The target is a flagellar protein from Bacillales, possibly a single domain of it.

Target sequence: MDNCPRCGKLFIMNVRGICQNCIKEIEVEYEQCVKHIRENKGIHMHELSEATGVSVKQITTFIREGRISIANAPNMTYPCEVCGIPIREGHMCDSCRTRLTKDLNQAIRESSNQDQSNNMGSGTYSAIDKLRGN

The site is mostly helical, with several glutamates and some bordering loops. The binder is a nanobody with three binding loops, CDR1 to CDR3, numbered sequentially along its chain.

Starting design: EVQLQASGGGLVQAGGSLRLSCAASGSVLNIIEAAWYRQSPGKERELVAKSRNGRTDYADSVKGRFTISNDAAKNTVDLQMNSLKPEDTAVYYCNARVSTKSSGRYSSTDVWGQGTQVTVSS

The two are predicted to dock like this:
Amino acid sequence: MDNCPRCGKLFIMNVRGICQNCIKEIEVEYEQCVKHIRENKGIHMHELSEATGVSVKQITTFIREGRISIANAPNMTYPCEVCGIPIREGHMCDSCRTRLTKDLNQAIRESSNQDQSNNMGSGTYSAIDKLRGN
Amino acid sequence: EVQLQASGGGLVQAGGSLRLSCAASGSVLNIIEAAWYRQSPGKERELVAKSRNGRTDYADSVKGRFTISNDAAKNTVDLQMNSLKPEDTAVYYCNARVSTKSSGRYSSTDVWGQGTQVTVSS
Repeated sequence: MDNCPRCGKLFIMNVRGICQNCIKEIEVEYEQCVKHIRENKGIHMHELSEATGVSVKQITTFIREGRISIANAPNMTYPCEVCGIPIREGHMCDSCRTRLTKDLNQAIRESSNQDQSNNMGSGTYSAIDKLRGN
Repeated sequence: EVQLQASGGGLVQAGGSLRLSCAASGSVLNIIEAAWYRQSPGKERELVAKSRNGRTDYADSVKGRFTISNDAAKNTVDLQMNSLKPEDTAVYYCNARVSTKSSGRYSSTDVWGQGTQVTVSS
């Protein structure tokens, strides 16, 4: 028995990692989001969140997971994970992506040059995944 | 403006059942969250049941006996009350957070309905 990371209630661990009530809630939230996008192709993120009661974070998750397409919803944007400016794809804006790529390349060079006792590869691999839009 | 109308209260024998209904009227786009509260004389208003996007939560005193449900097509939130006890006697109030769209603008608001009396006799 673990606490659900989404709602805090005790549940029996499963492959989804959240309780059955939260799984059901997420599916209803998904259906509401799809409905309101279909009914107003000009809808903005804040309007969708207001209409459905679904958080921007959860709507963003639907978009990043590919469950919700915004190709035909031109006014839909979601926040860059690093700086919070609106983006339409990936995890971060071009500016943040460029800066992290530069910092990562420098860290890799420094790690290779001073490769004796500490390996920072775990954090480096996490940053690489975010740069690839995962 | 959005209004909530609660109905379905009345007098019922212990062990009986009653169904309360809360109807939202006005320019309602969606009922985001709905709840039923109750208040007995001399006591504080207490949460009985809550519903949000398919998730339901109940007060311990009513678990297994009461069921909250939403009907999006009718814009109603119902409370089915079974196995009623005299201690369930109270004024029941519905509350909802509703979203609206008026003149192209989205908004949401919290609305309370008027109470409906439920009396459970021994």

Every structure and binding effect described here is predicted by computation, not measured. Each candidate edits the working design, the best so far, and is compared with it.

What comes of changing tyrosine 106 to asparagine? This CDR3 residue hydrogen-bonds to the target's Asn40 and packs against Ile43, Glu47, Glu50 and Ala51.

Result: A large predicted loss, with no reliable pose. Asparagine can form hydrogen bonds, but probably cannot replace the ring's reach and broad surface.

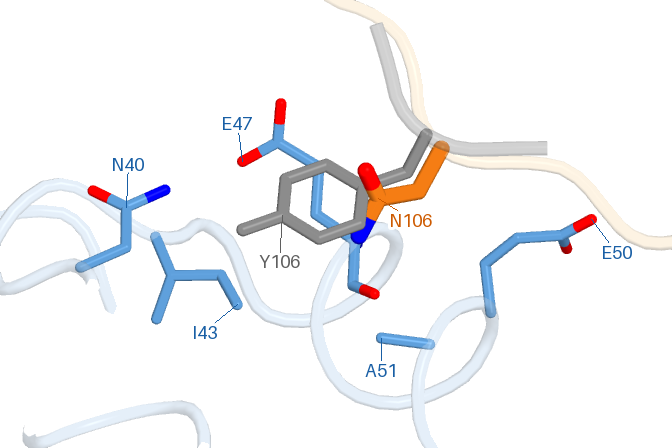
Tyrosine 106 to asparagine, overlaid on the earlier pose near Asn40, Ile43 and Glu50, with the old side chain gray, the new orange and target residues blue. Here and below, any dashes link polar atoms that lie close in one sampled model; the text follows the consensus of the predictions, so the two can differ.

How does serine 99 to threonine fare? This CDR3 serine rests against the target's Ala51 and hydrogen-bonds to its backbone.

Result: It scores far below the working design. Both contacts survive, but binder Arg55 leaves target Asn21, and binder Asp57 loses its salt bridge to target Lys9. The extra methyl may shift how the nanobody sits.

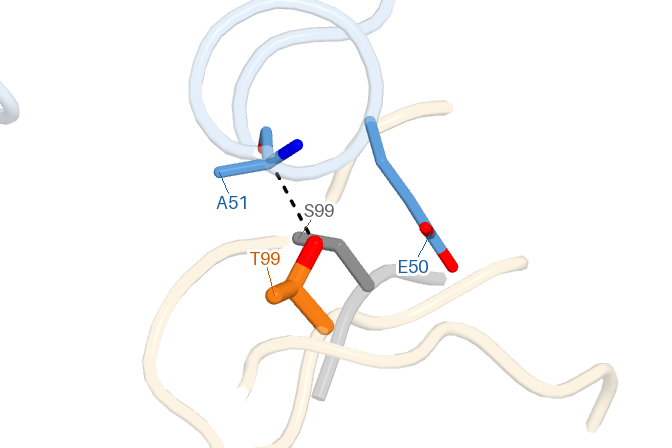
Serine 99 to threonine, beside target Glu50 and Ala51.

What about asparagine 30 to leucine? In CDR1, the asparagine hydrogen-bonds to the backbone of target Ala51.

Result: This is expected to hurt considerably. Leucine packs against target Gln32 and Thr52, and binder Asn53 gains contacts with target Glu25 and Glu29. These apparently cannot compensate for a side chain unable to hydrogen-bond.

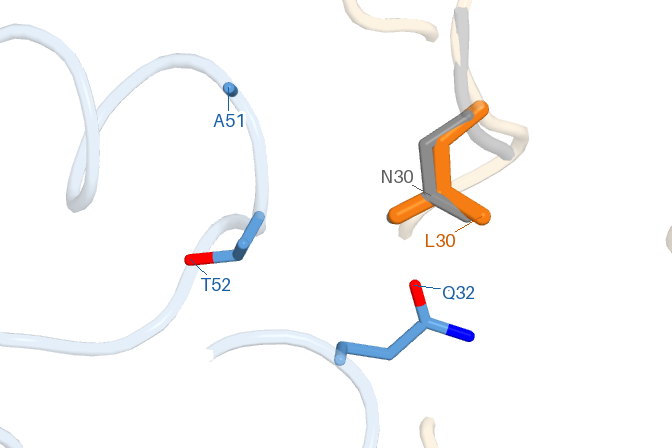
Asparagine 30 to leucine, with target Gln32, Ala51 and Thr52.

What happens with isoleucine 32 to asparagine? This CDR1 residue lies against the target's Thr52 and Gly53.

Result: The candidate underperforms badly in silico. Asparagine touches only Gly53, and binder Asn30 loses its backbone bond. Binder Arg52 gains salt bridges to target Glu25 and Glu29 but nears the like-charged Arg6. A polar amide seems a poor substitute for hydrophobic packing.

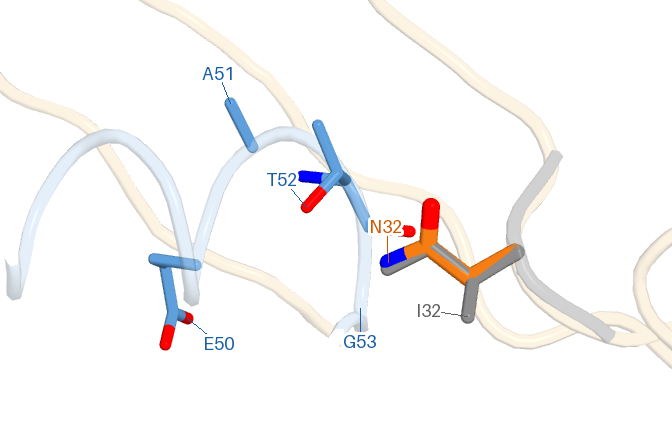
Isoleucine 32 to asparagine, near target Thr52 and Gly53.

And isoleucine 32 to valine, at the same contact with Thr52 and Gly53?

Result: A predicted loss. Valine also misses Thr52, while binder Arg55 loses its contact with target Asn21 and its salt bridge to Glu25. Staying hydrophobic seems to soften the damage, but isoleucine's extra carbon probably supplies needed reach.

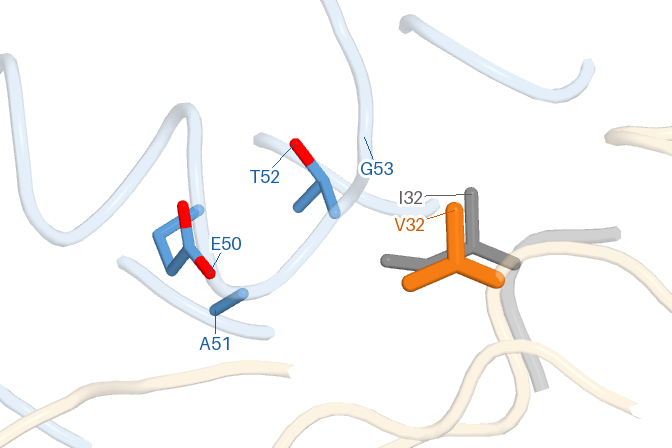
Isoleucine 32 to valine, near target Thr52 and Gly53.

What does leucine 29 to threonine do? This CDR1 leucine packs against the target's His36 and Ala51.

Result: It is predicted to diminish binding. Threonine only grazes target Lys35, and binder Tyr106 loses its bond to Asn40. The shorter, more polar side chain probably leaves the patch uncovered.

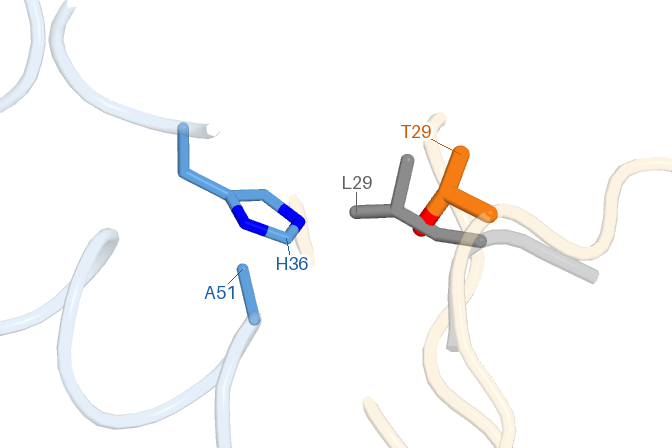
Leucine 29 to threonine, with target His36 and Ala51.

How does serine 99 to aspartate compare, replacing the hydroxyl that bonds to target Ala51?

Result: It scores far below the working design. The nanobody adopts a different pose, with the aspartate hydrogen-bonding to target His44. A carboxylate cannot ordinarily donate a hydrogen bond, and nearby target glutamates may repel it.

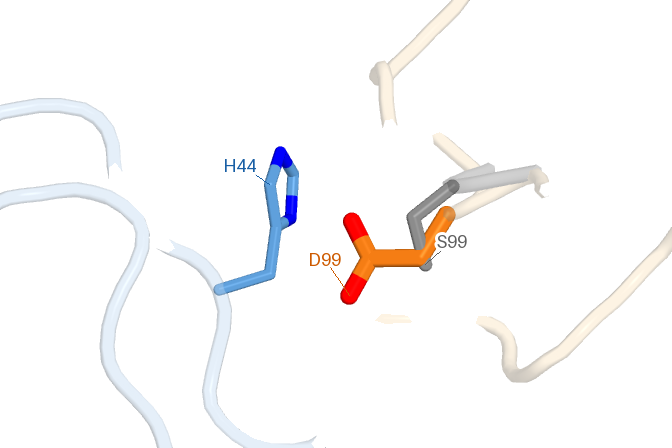
Serine 99 to aspartate, with target His44 and the earlier binder overlaid on the candidate's pose.

What if the edit at that Ala51 contact is serine 99 to arginine?

Result: A steep predicted loss, and no dependable pose emerges. Positive charge might suit the neighboring glutamates, but arginine is probably too large to sit so near the target's backbone.

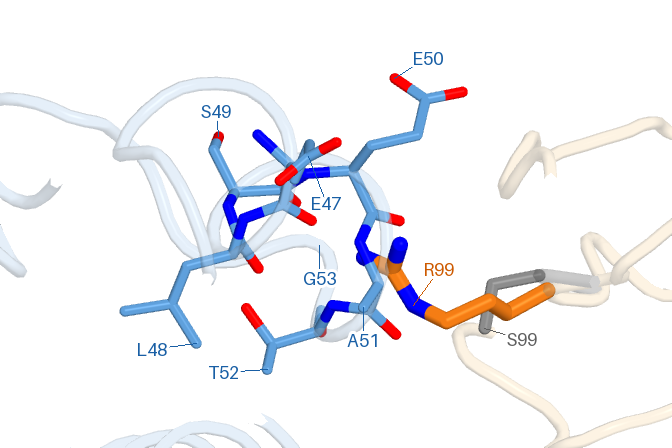
Serine 99 to arginine, overlaid on the earlier pose beside target Glu47 through Gly53.

What follows from glycine 54 to arginine? This CDR2 glycine only brushes the target's Lys24 and Val28.

Result: It is expected to hurt greatly, and the complex cannot be placed with confidence. Arginine may crowd the helix, or the loop may need a backbone shape that glycine adopts most easily.

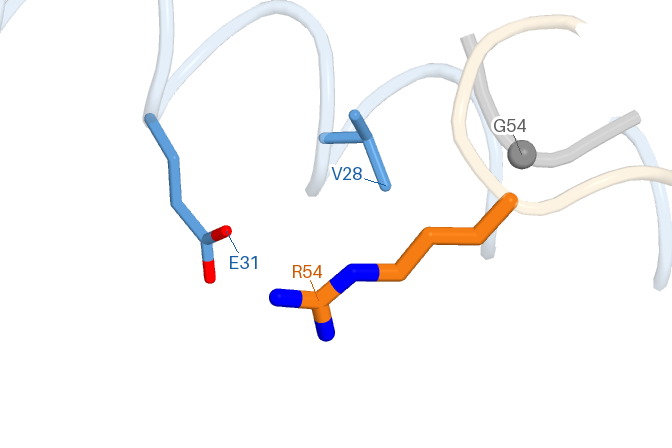
Glycine 54 to arginine, near target Val28 and Glu31.

How does serine 99 to tyrosine perform where the serine meets target Ala51?

Result: It underperforms severely in silico, without a trustworthy pose. Every replacement tried here is larger than serine and fares much worse, suggesting a tight space.

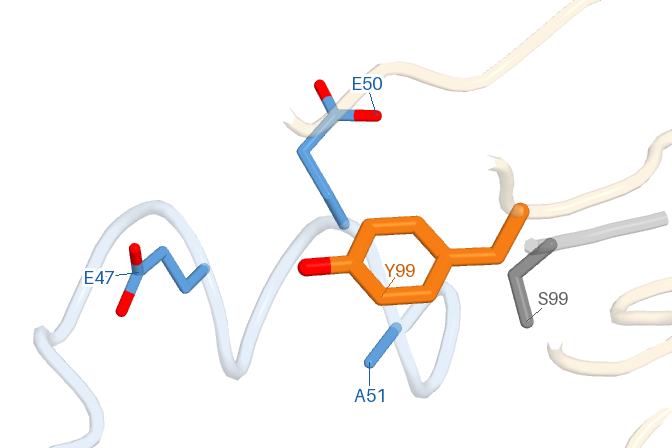
Serine 99 to tyrosine, with target Glu47, Glu50 and Ala51.

What about asparagine 30 to glutamine, which lengthens the side chain bonded to target Ala51's backbone?

Result: A predicted gain, and this becomes the working design. Glutamine trades that bond for one to target His36 and packs against Gln32, although the salt bridge from binder Asp57 to Lys9 disappears. Unlike leucine, it offers both packing and a polar tip, which may explain the difference.

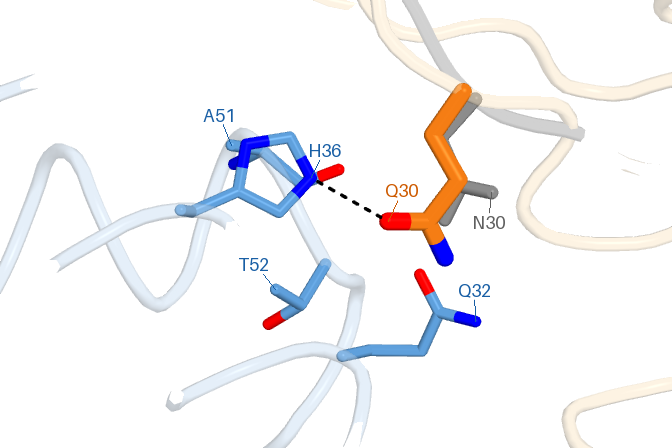
Asparagine 30 to glutamine, with target Gln32, His36, Ala51 and Thr52.

What is the effect of serine 108 to glycine? This CDR3 serine hydrogen-bonds to target Glu50 through both backbone and side chain.

Result: It is predicted to diminish binding sharply, leaving the pose uncertain. Glycine removes the hydroxyl and may loosen the loop enough to spoil the backbone bond too.

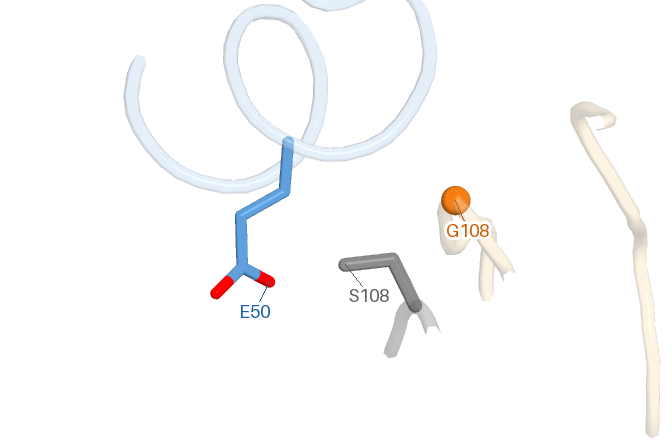
Serine 108 to glycine, beside target Glu50.

How does arginine 55 to tyrosine turn out? In the working design, this CDR2 arginine packs against target Glu25 and sits near the like-charged Lys9.

Result: The candidate scores below the working design. Yet tyrosine contacts target Cys7, Lys9, Asn21, Cys22 and Glu25, while binder Arg52 and Asp57 form salt bridges to Glu25 and Lys9, respectively. These contacts do not explain the loss.

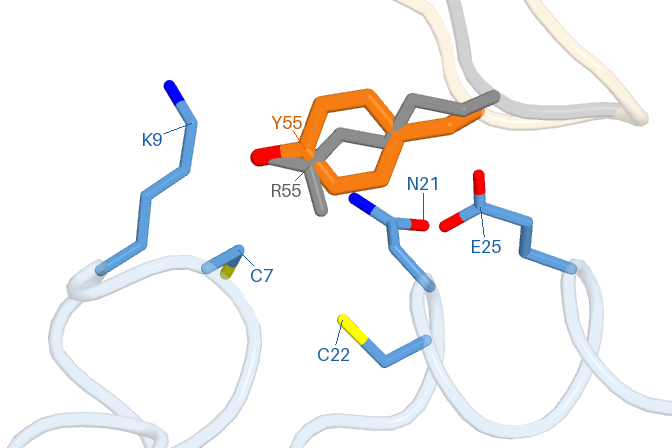
Arginine 55 to tyrosine, among target Cys7, Lys9, Asn21, Cys22 and Glu25.

What about serine 107 to lysine? This CDR3 serine makes only glancing contact with target Glu50.

Result: Predicted binding is about the same, and the edit is not kept. Lysine likewise skims Glu50 without forming a salt bridge, so it may point mostly into solvent.

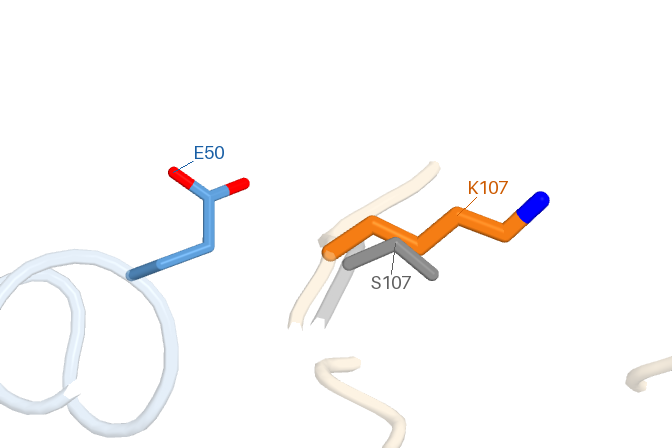
Serine 107 to lysine, near target Glu50.

What happens with aspartate 57 to glutamine? This CDR2 residue has no stable target contact in the working design.

Result: It scores about level, and the aspartate stays. Glutamine finds no lasting partner either, suggesting that charge here matters little in this design.

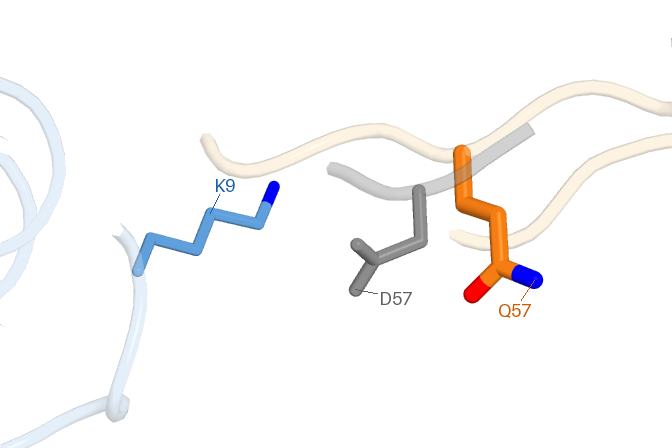
Aspartate 57 to glutamine, with target Lys9.

How does glutamine 30 to arginine fare? The glutamine packs against target Gln32 and hydrogen-bonds to His36.

Result: It is expected to help and is carried forward. Arginine packs against target Gln32 and Thr52, hydrogen-bonding to Gln32 and to Thr52's backbone. Binder Leu29 regains contact with Ala51, and Asn53 shifts its packing from Glu29 to Glu25. Arginine's length and multiple donors probably let it bridge two parts of the site.

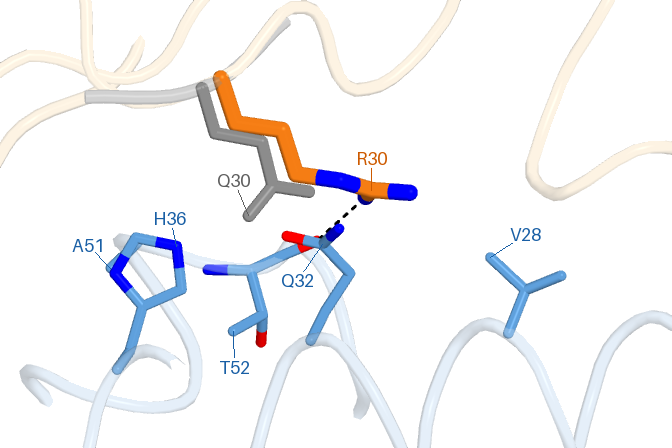
Glutamine 30 to arginine, with target Gln32, His36 and Thr52.

The best design overall differs from the start only by asparagine 30 to arginine, reached through glutamine. It scores far above the starting design, with a confidently predicted interface.

Final design: EVQLQASGGGLVQAGGSLRLSCAASGSVLRIIEAAWYRQSPGKERELVAKSRNGRTDYADSVKGRFTISNDAAKNTVDLQMNSLKPEDTAVYYCNARVSTKSSGRYSSTDVWGQGTQVTVSS

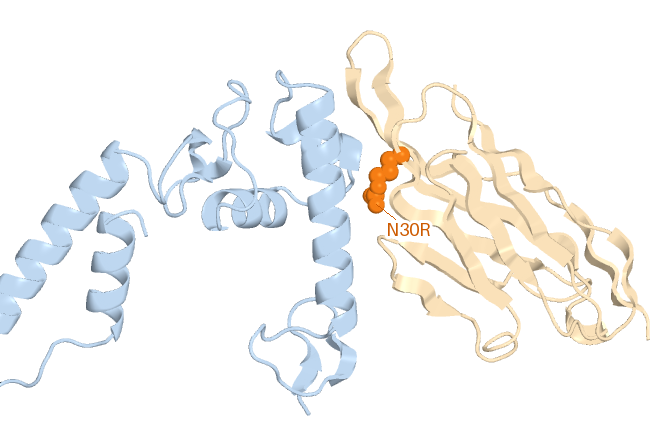
The final complex, with the target pale blue, the binder pale orange and the changed side chain as orange spheres.

What does this target want from a binder? The predictions favor close contact with its stretch from Glu50 to Gly53. In CDR3, that means a large aromatic at 106, a small serine at 99 against Ala51, and a serine at 108 bonding to Glu50. In CDR1, they favor hydrophobic Leu29 and Ile32, with a long hydrogen-bond donor at 30, arginine being the best tried.

In CDR2, glycine at 54 is preferred to arginine, and arginine at 55, which pairs with target Glu25 in the final model, to tyrosine. Binder Arg52 and Asn53 also supply hydrogen bonds but were never edited. Positions 57 and 107 tolerate the one edit tried at each.

The predictions argue against adding bulk at 54 or 99, shrinking the packing residues at 29, 32 and 106, or removing hydrogen-bonding groups at 30 and 108.